Q: The target is a TIGR03067 domain-containing protein from Planctomycetaceae.

Target sequence: MMQRPDTLTGLMLRIVLVLLTGATATAAEPAPEEDYQILEGKWVRSFHDASLGPLRVENEMKSNLSIINIYDRNQNVTYSHRVKYRLQRVDDIKLLIYYDLEVLKGPKKGLKQNTLQPCIYRLRGDQLVVAEGMVEGDNFPSLIIVWWKVNPADPEPGI

Starting binder: DFDFFISIFRFNPEKRRVVFSFNGYLDPETRKIIEEELDIFIKDAKKYQKALKKLGKQMKKAYDNGDFEALFPLLLELRNLV

Predicted starting complex, target first:
């Protein structure tokens, strides 16, 4: 039995997102194909957790698959997931659409989520900026993430 | 977990700033980049959400009227938005 959401628009979005969990690679508008090549590779960001201290996040993107690893100060992986992605363009808005998430390590290991998560992204040199929370409520985007490209020829950061 | 990862940073559109969702912090360089991109992201997010809301209302109307011939093209249009 389908449970009604708080708004009519929210109901239709949830129904469509569920129906599209097996998202096709084909779209009516051209995908930003050049950006697939730019996205391929390793991206990093960091943050400080009150309990775990500094954490380094690596995002390896290749062949429509993003693998996230979070490393603690001792270089142990504390969390990992895989998620599929595809690119889409609507007018001049570039979308990075995540789907088919699976948690690989951490408290929720084995969790799978098939919900589509459309994000808006912008590329600026060696930075990938992603805005998330595009389909919920009036407070959007709810999250902005900055990724930094790791060049294979450079020494790995993390001293 | 996935929810932990997504909730590290919050954007407050009424105050136009990123708010930490737990005991993390945002380094100055990352904050500067976000602030430089913020207006464009807000504009694009509103445009995209309006497109989704408009399509959702059309689909709801077709569904409520039992007009599945009208609903099918709308589902195809939605695939082009997500």
């Amino acid at each position: 039995m389908m449970q009604r959401p708080d708004t009519l628009t929210g109901l239709m979005l949830r129904i469509v997102l569920v129906l599209l969990t097996g998202a096709t690679a084909t779209a009516a508008e051209p995908a930003p194909e050049e950006d697939y090549q730019i996205l391929e590779g390793k991206w990093v960001r960091s943050f400080h957790d009150a309990s775990l201290g500094p954490l380094r996040v690596e995002n390896e993107m290749k062949s429509n698959l993003s693998i996230i690893n979070i490393y603690d100060r001792n270089q142990n992986v504390t969390y990992s997931h895989r998620v599929k992605y595809r690119l889409q363009r609507v007018d001049d808005i570039k979308l990075l659409i995540y789907y088919d998430l699976e948690v690989l390590k951490g408290p929720k290991k084995g969790l799978k989520q098939n919900t589509l998560q459309p994000c808006i992204y912008r590329l600026r040199g060696d930075q990938l900026v992603v805005a998330e929370g595009m389909v919920e409520g009036d407070n959007f985007p709810s999250l902005i993430i900055v990724w930094w490209k790791v060049n294979p020829a450079d020494p790995e950061p993390g001293i | 977990d996935f929810d932990f990862f997504i909730s590290i940073f919050r954007f407050n559109p009424e105050k136009r700033r990123v708010v930490f969702s737990f005991n993390g912090y945002l380094d100055p360089e990352t904050r500067k980049i976000i602030e430089e991109e913020l207006d464009i992201f807000i504009k694009d997010a509103k445009k995209y959400q309006k497109a989704l809301k408009k399509l959702g209302k059309q689909m709801k109307k077709a569904y409520d009227n039992g007009d599945f011939e009208a609903l099918f093209p709308l589902l195809l249009e939605l695939r082009n938005l997500v």

A: All structures and binding effects here are computed, not measured.

Q: The first mutant changes the binder's D to Y at position 1, E to F at 29 and Y to L at 48. What happens?

A: Predicted affinity decreases. In the binder's first helix, Y48 rests against target L95, P118 and M134. The smaller L48 keeps M134 and finds V90 but loses the other two, so it may fill this hydrophobic patch less well. Binder F29 meets target W148 as E29 did, and Y1 only grazes the target.

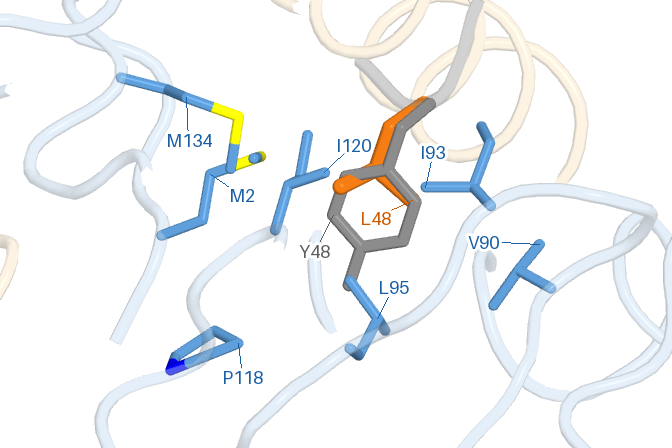
Y to L at position 48 near target L95, P118 and M134, with the old side chain gray, the new one orange and target residues blue. Here and below, any dashes link polar atoms that lie close in one sampled model; the text follows the consensus of the predictions, so the two can differ.

Q: What about N to D at position 12 and V to I at 19?

A: The pair is predicted to be neutral. Neither loop position holds a steady target contact before or after.

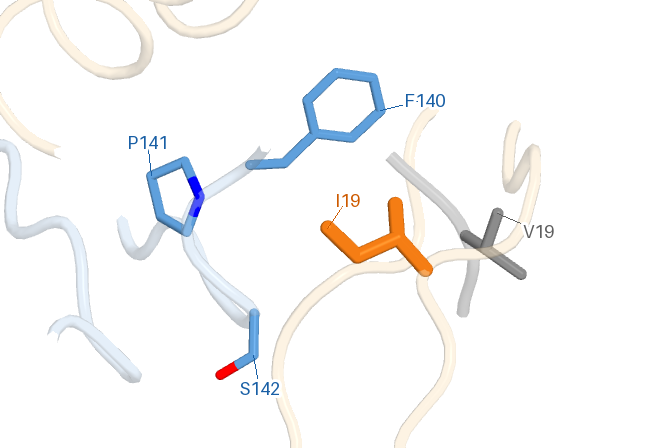
V to I at position 19 near target F140, P141 and S142, with the old binder overlaid on the new pose.

Q: And P to I at position 13, with L to F at 52?

A: Predicted affinity is essentially unchanged. Binder I13, in a loop, settles against target F140, and F52, in the first helix, against target V135. The old residues only brushed the target, yet the added nonpolar contact brings no evident gain.

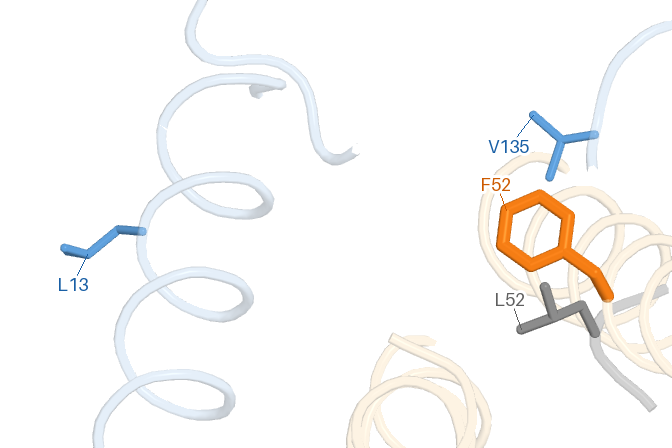
L to F at position 52 near target L13 and V135.

Q: How does E to D at position 37 fare with K to H at 53?

A: This is expected to hurt. In the first helix, binder D37 keeps the salt bridges E37 makes to target R122 and R124. Binder H53, however, loses the lysine's bridge to target D138. That loss or the shorter acid could be responsible.

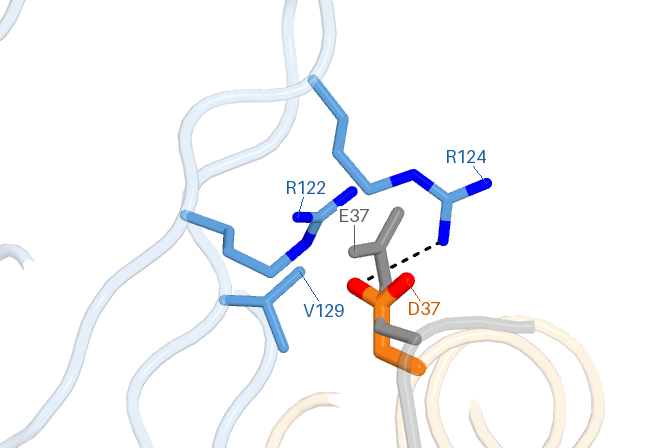
E to D at position 37 beside target R122 and R124.

Q: What of F to M at position 9 and V to Q at 82?

A: The mutant is predicted to be deleterious. The binder's terminal V82 lies against target L116 and makes a backbone hydrogen bond to R86. Polar Q82 gives up both for a backbone bond to target Q88, while M9 barely reaches the target. The binder also shifts, parting its Y48 from target P118, so the cause may be indirect.

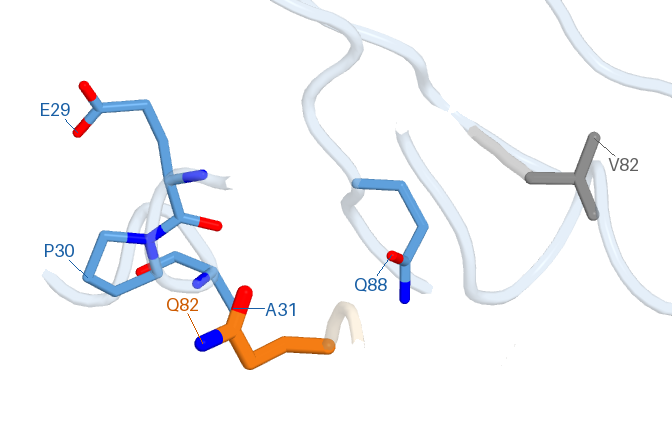
V to Q at position 82 near target E29 and Q88, with the old binder overlaid on the new pose.

Q: Suppose Q goes to L at position 49, L to W at 81 and V to Y at 82?

A: Predicted affinity decreases. In the first helix, binder L49 trades glutamine's contact with target F140 and hydrogen bond to the G137 backbone for packing against M134, V135 and N139. The bulkier W81 and Y82 keep their predecessors' target partners, V90 for the first and R86 and L116 for the second. The contacts single out no cause.

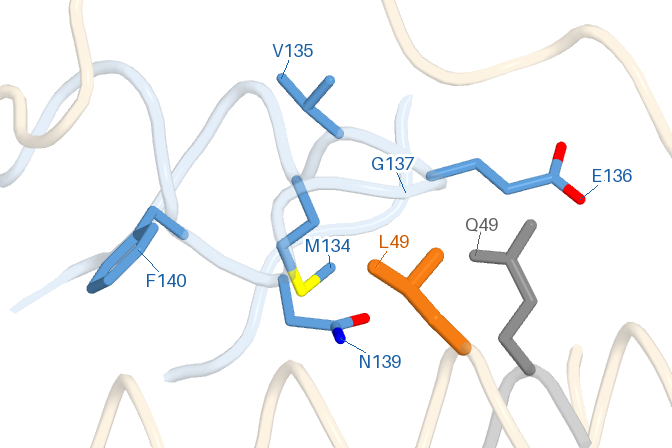
Q to L at position 49 beside target M134, V135, G137 and N139.

Q: What comes of F to R at position 4, I to L at 40 and N to D at 80?

A: They are expected to hurt. In the second helix, binder N80 makes a backbone hydrogen bond to target Q88, which D80 loses. Binder L40 still meets target R122, and R4 hardly makes contact. Binder Y48 also leaves target P118 and M134, which may contribute.

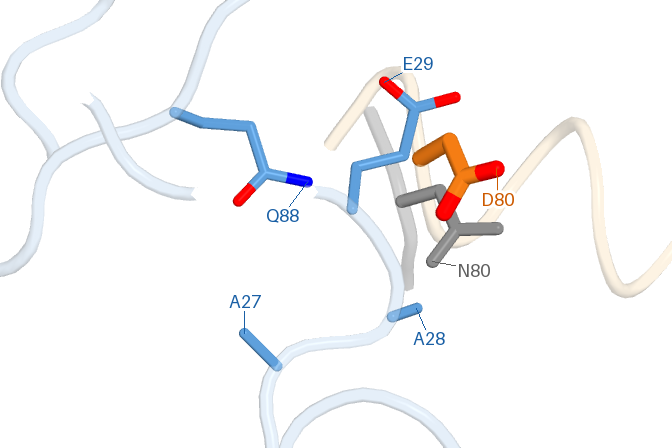
N to D at position 80 near target A28, E29 and Q88.

Q: And F to L at position 5, I to T at 40 and F to Y at 41?

A: The combination is predicted to be deleterious. Binder F41, in the first helix, lies on target strand residues I120, Y121, R122, V129 and A131. Y41 loses Y121 but hydrogen-bonds to the R122 and V129 backbone, perhaps too little to repay burying a hydroxyl. Binder T40 stays on target R122 and L5 gains target Y79, so the tyrosine's share is uncertain.

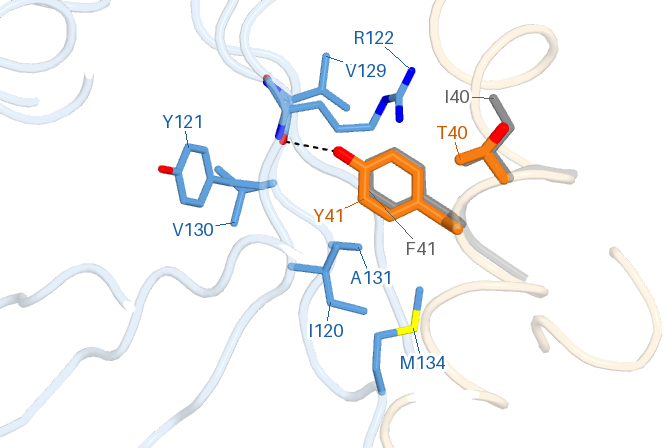
F to Y at position 41 and I to T at 40, against target I120, R122, V129 and A131.

Q: What about F to D at position 5 with N to R at 80?

A: Predicted affinity increases, and this becomes the best design so far. The contacts offer little explanation: binder position 5 still has no steady partner, and R80 keeps the backbone bond to target Q88. The pose shifts, and arginine may suit the nearby acidic target residues E29 and D91, though no salt bridge appears.

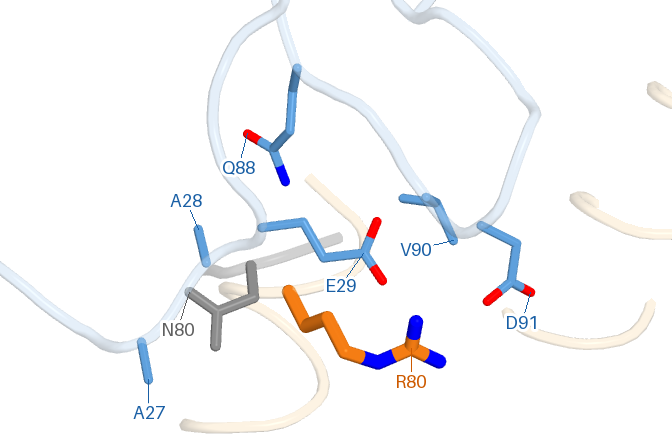
N to R at position 80 near target E29, Q88 and D91.

Q: On that background, what do Y to H at position 25 and L to E at 52 do?

A: They are expected to hurt considerably. Binder H25, in a loop, sits closer against target H48 than the tyrosine did. Binder E52 loses leucine's light touch on target V135, and Y48 slips off target P118. Since phenylalanine appeared tolerated at 52, a charge beside this nonpolar spot is a plausible cause.

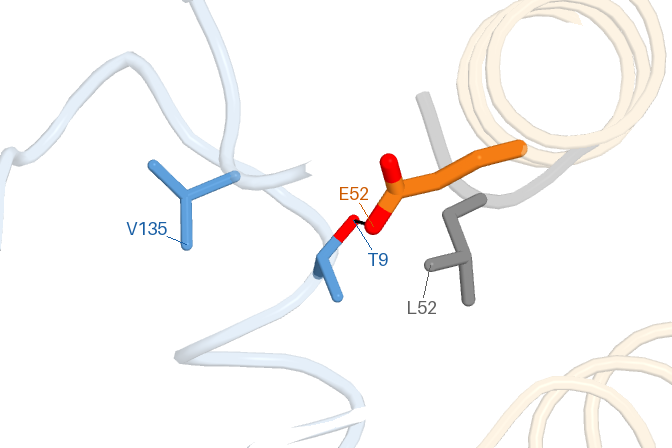
L to E at position 52 near target T9 and V135.

Q: And F to K at position 4, with E to D at 37?

A: Predicted affinity decreases. Binder position 4 has no steady contact either way, and D37 retains both salt bridges, although binder I33 loses target R124. Both mutants containing D37 fare worse, suggesting that glutamate's reach matters, but neither isolates it.

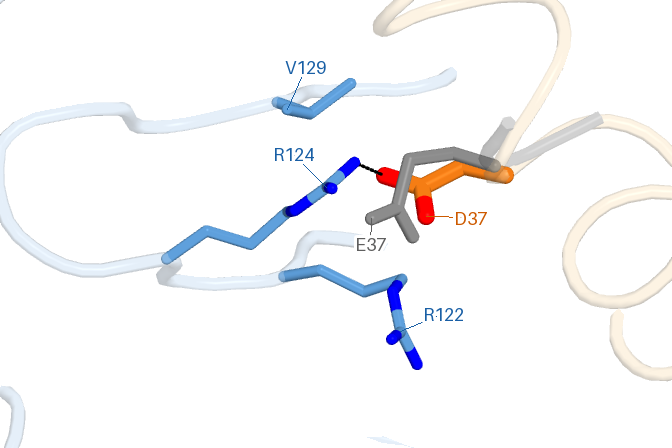
E to D at position 37 with target R122, R124 and V129.

Q: How about F to M at position 41, K to Y at 57 and L to M at 78?

A: This mutant is predicted to be strongly deleterious. Binder M41 loses target Y121 and I144, both touched by F41 in the best design so far. A flexible chain probably covers this surface less well than a flat ring. Binder Y57 finds no steady partner, while M78, in the second helix, swaps target L20 for L13 and may share the blame.

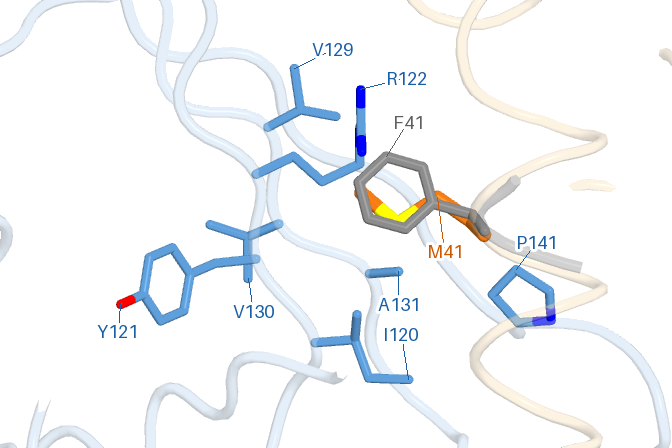
F to M at position 41 against target I120, Y121, R122 and V129.

Q: What follows from Q to F at position 49, R to N at 79 and V to T at 82?

A: These replacements are expected to help, and are carried forward as the best design so far. Binder F49 leaves target F140 to spread across M134, V135, E136 and N139. Binder N79 exchanges hydrogen bonds to target T26 and Q88 for a backbone bond to R86, and T82 keeps only light contacts. Leucine at 49 reached much the same loop in a mutant that fared worse, so the broader ring or the accompanying replacements may make the difference.

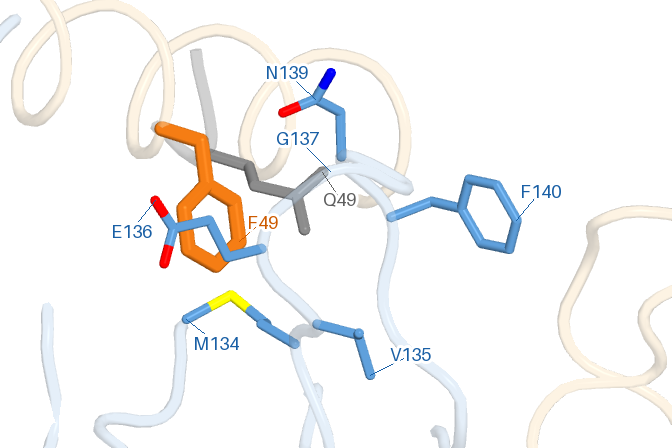
Q to F at position 49 beside target M134, V135, E136 and N139.

Q: What about R to Y at position 17 and L to A at 38?

A: They are predicted to be neutral. Binder loop position 17 stays without a steady contact, and helix position 38 only skims target I144 with either side chain.

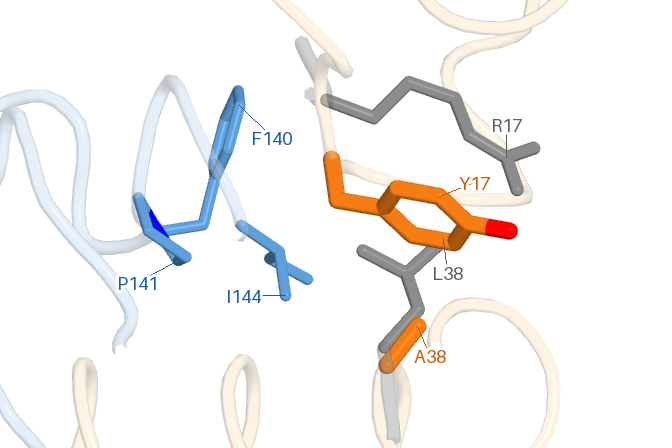
L to A at position 38 and R to Y at 17, with target F140, P141 and I144.

Q: And I to L at position 6, G to N at 24 and R to S at 80?

A: Predicted affinity decreases. By now binder R80 lies against target A28 and Q88 and hydrogen-bonds to Q88 and the backbones of E29, R86 and R89. The short S80 keeps only the R86 bond. That loss plausibly outweighs the new contacts of binder loop residue N24 with target F47 and H48. Binder L6 loses only faint contacts.

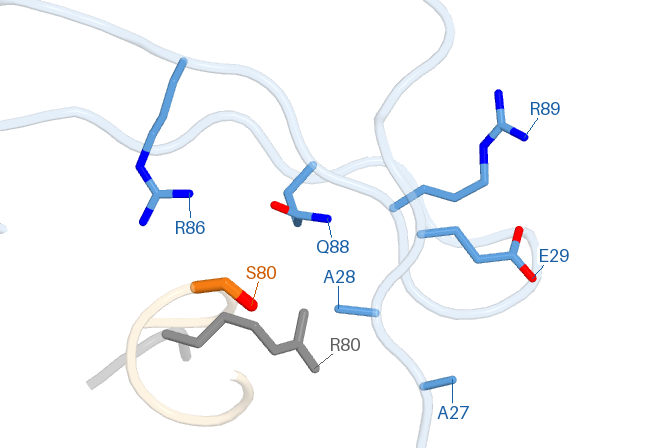
R to S at position 80 near target A28, E29, R86, Q88 and R89.

Q: Which design is best overall?

A: The one with F to D at position 5, Q to F at 49, R to N at 79, N to R at 80 and V to T at 82. Its predicted binding is far better than the starting binder's, and its modelled interface is confident.

Final binder: DFDFDISIFRFNPEKRRVVFSFNGYLDPETRKIIEEELDIFIKDAKKYFKALKKLGKQMKKAYDNGDFEALFPLLLELNRLT

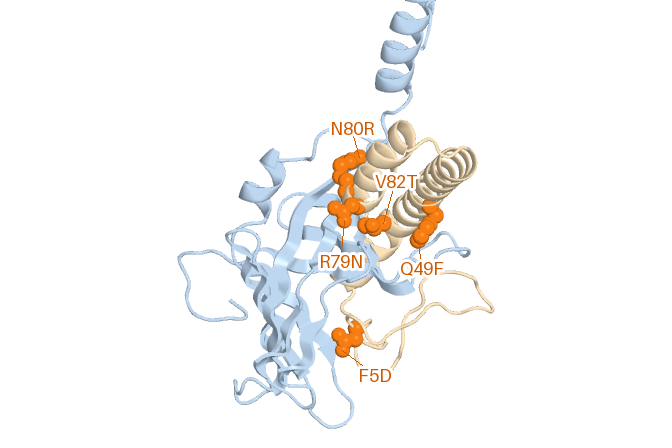
The final complex, with the target pale blue, the binder pale orange and side chains that differ from the start as orange spheres.

Q: What does this target want from a binder?

A: The predictions favor a helix laying nonpolar side chains across the target's strands: binder I33 and I34 near target V146, F41 on I120, V129 and A131, and Y48 on L95, P118 and M134. They also favor an aromatic ring at binder position 49 against the target's 134–139 loop, glutamates at 36 and 37 facing the target's R122 and R124 pair, and a long hydrogen-bond donor such as arginine at 80 near target Q88.

They argue against tyrosine or methionine at binder position 41, leucine at 48, aspartate at 37, glutamate at 52, and aspartate or serine at 80. Every replacement came with others, so these individual preferences remain inferences.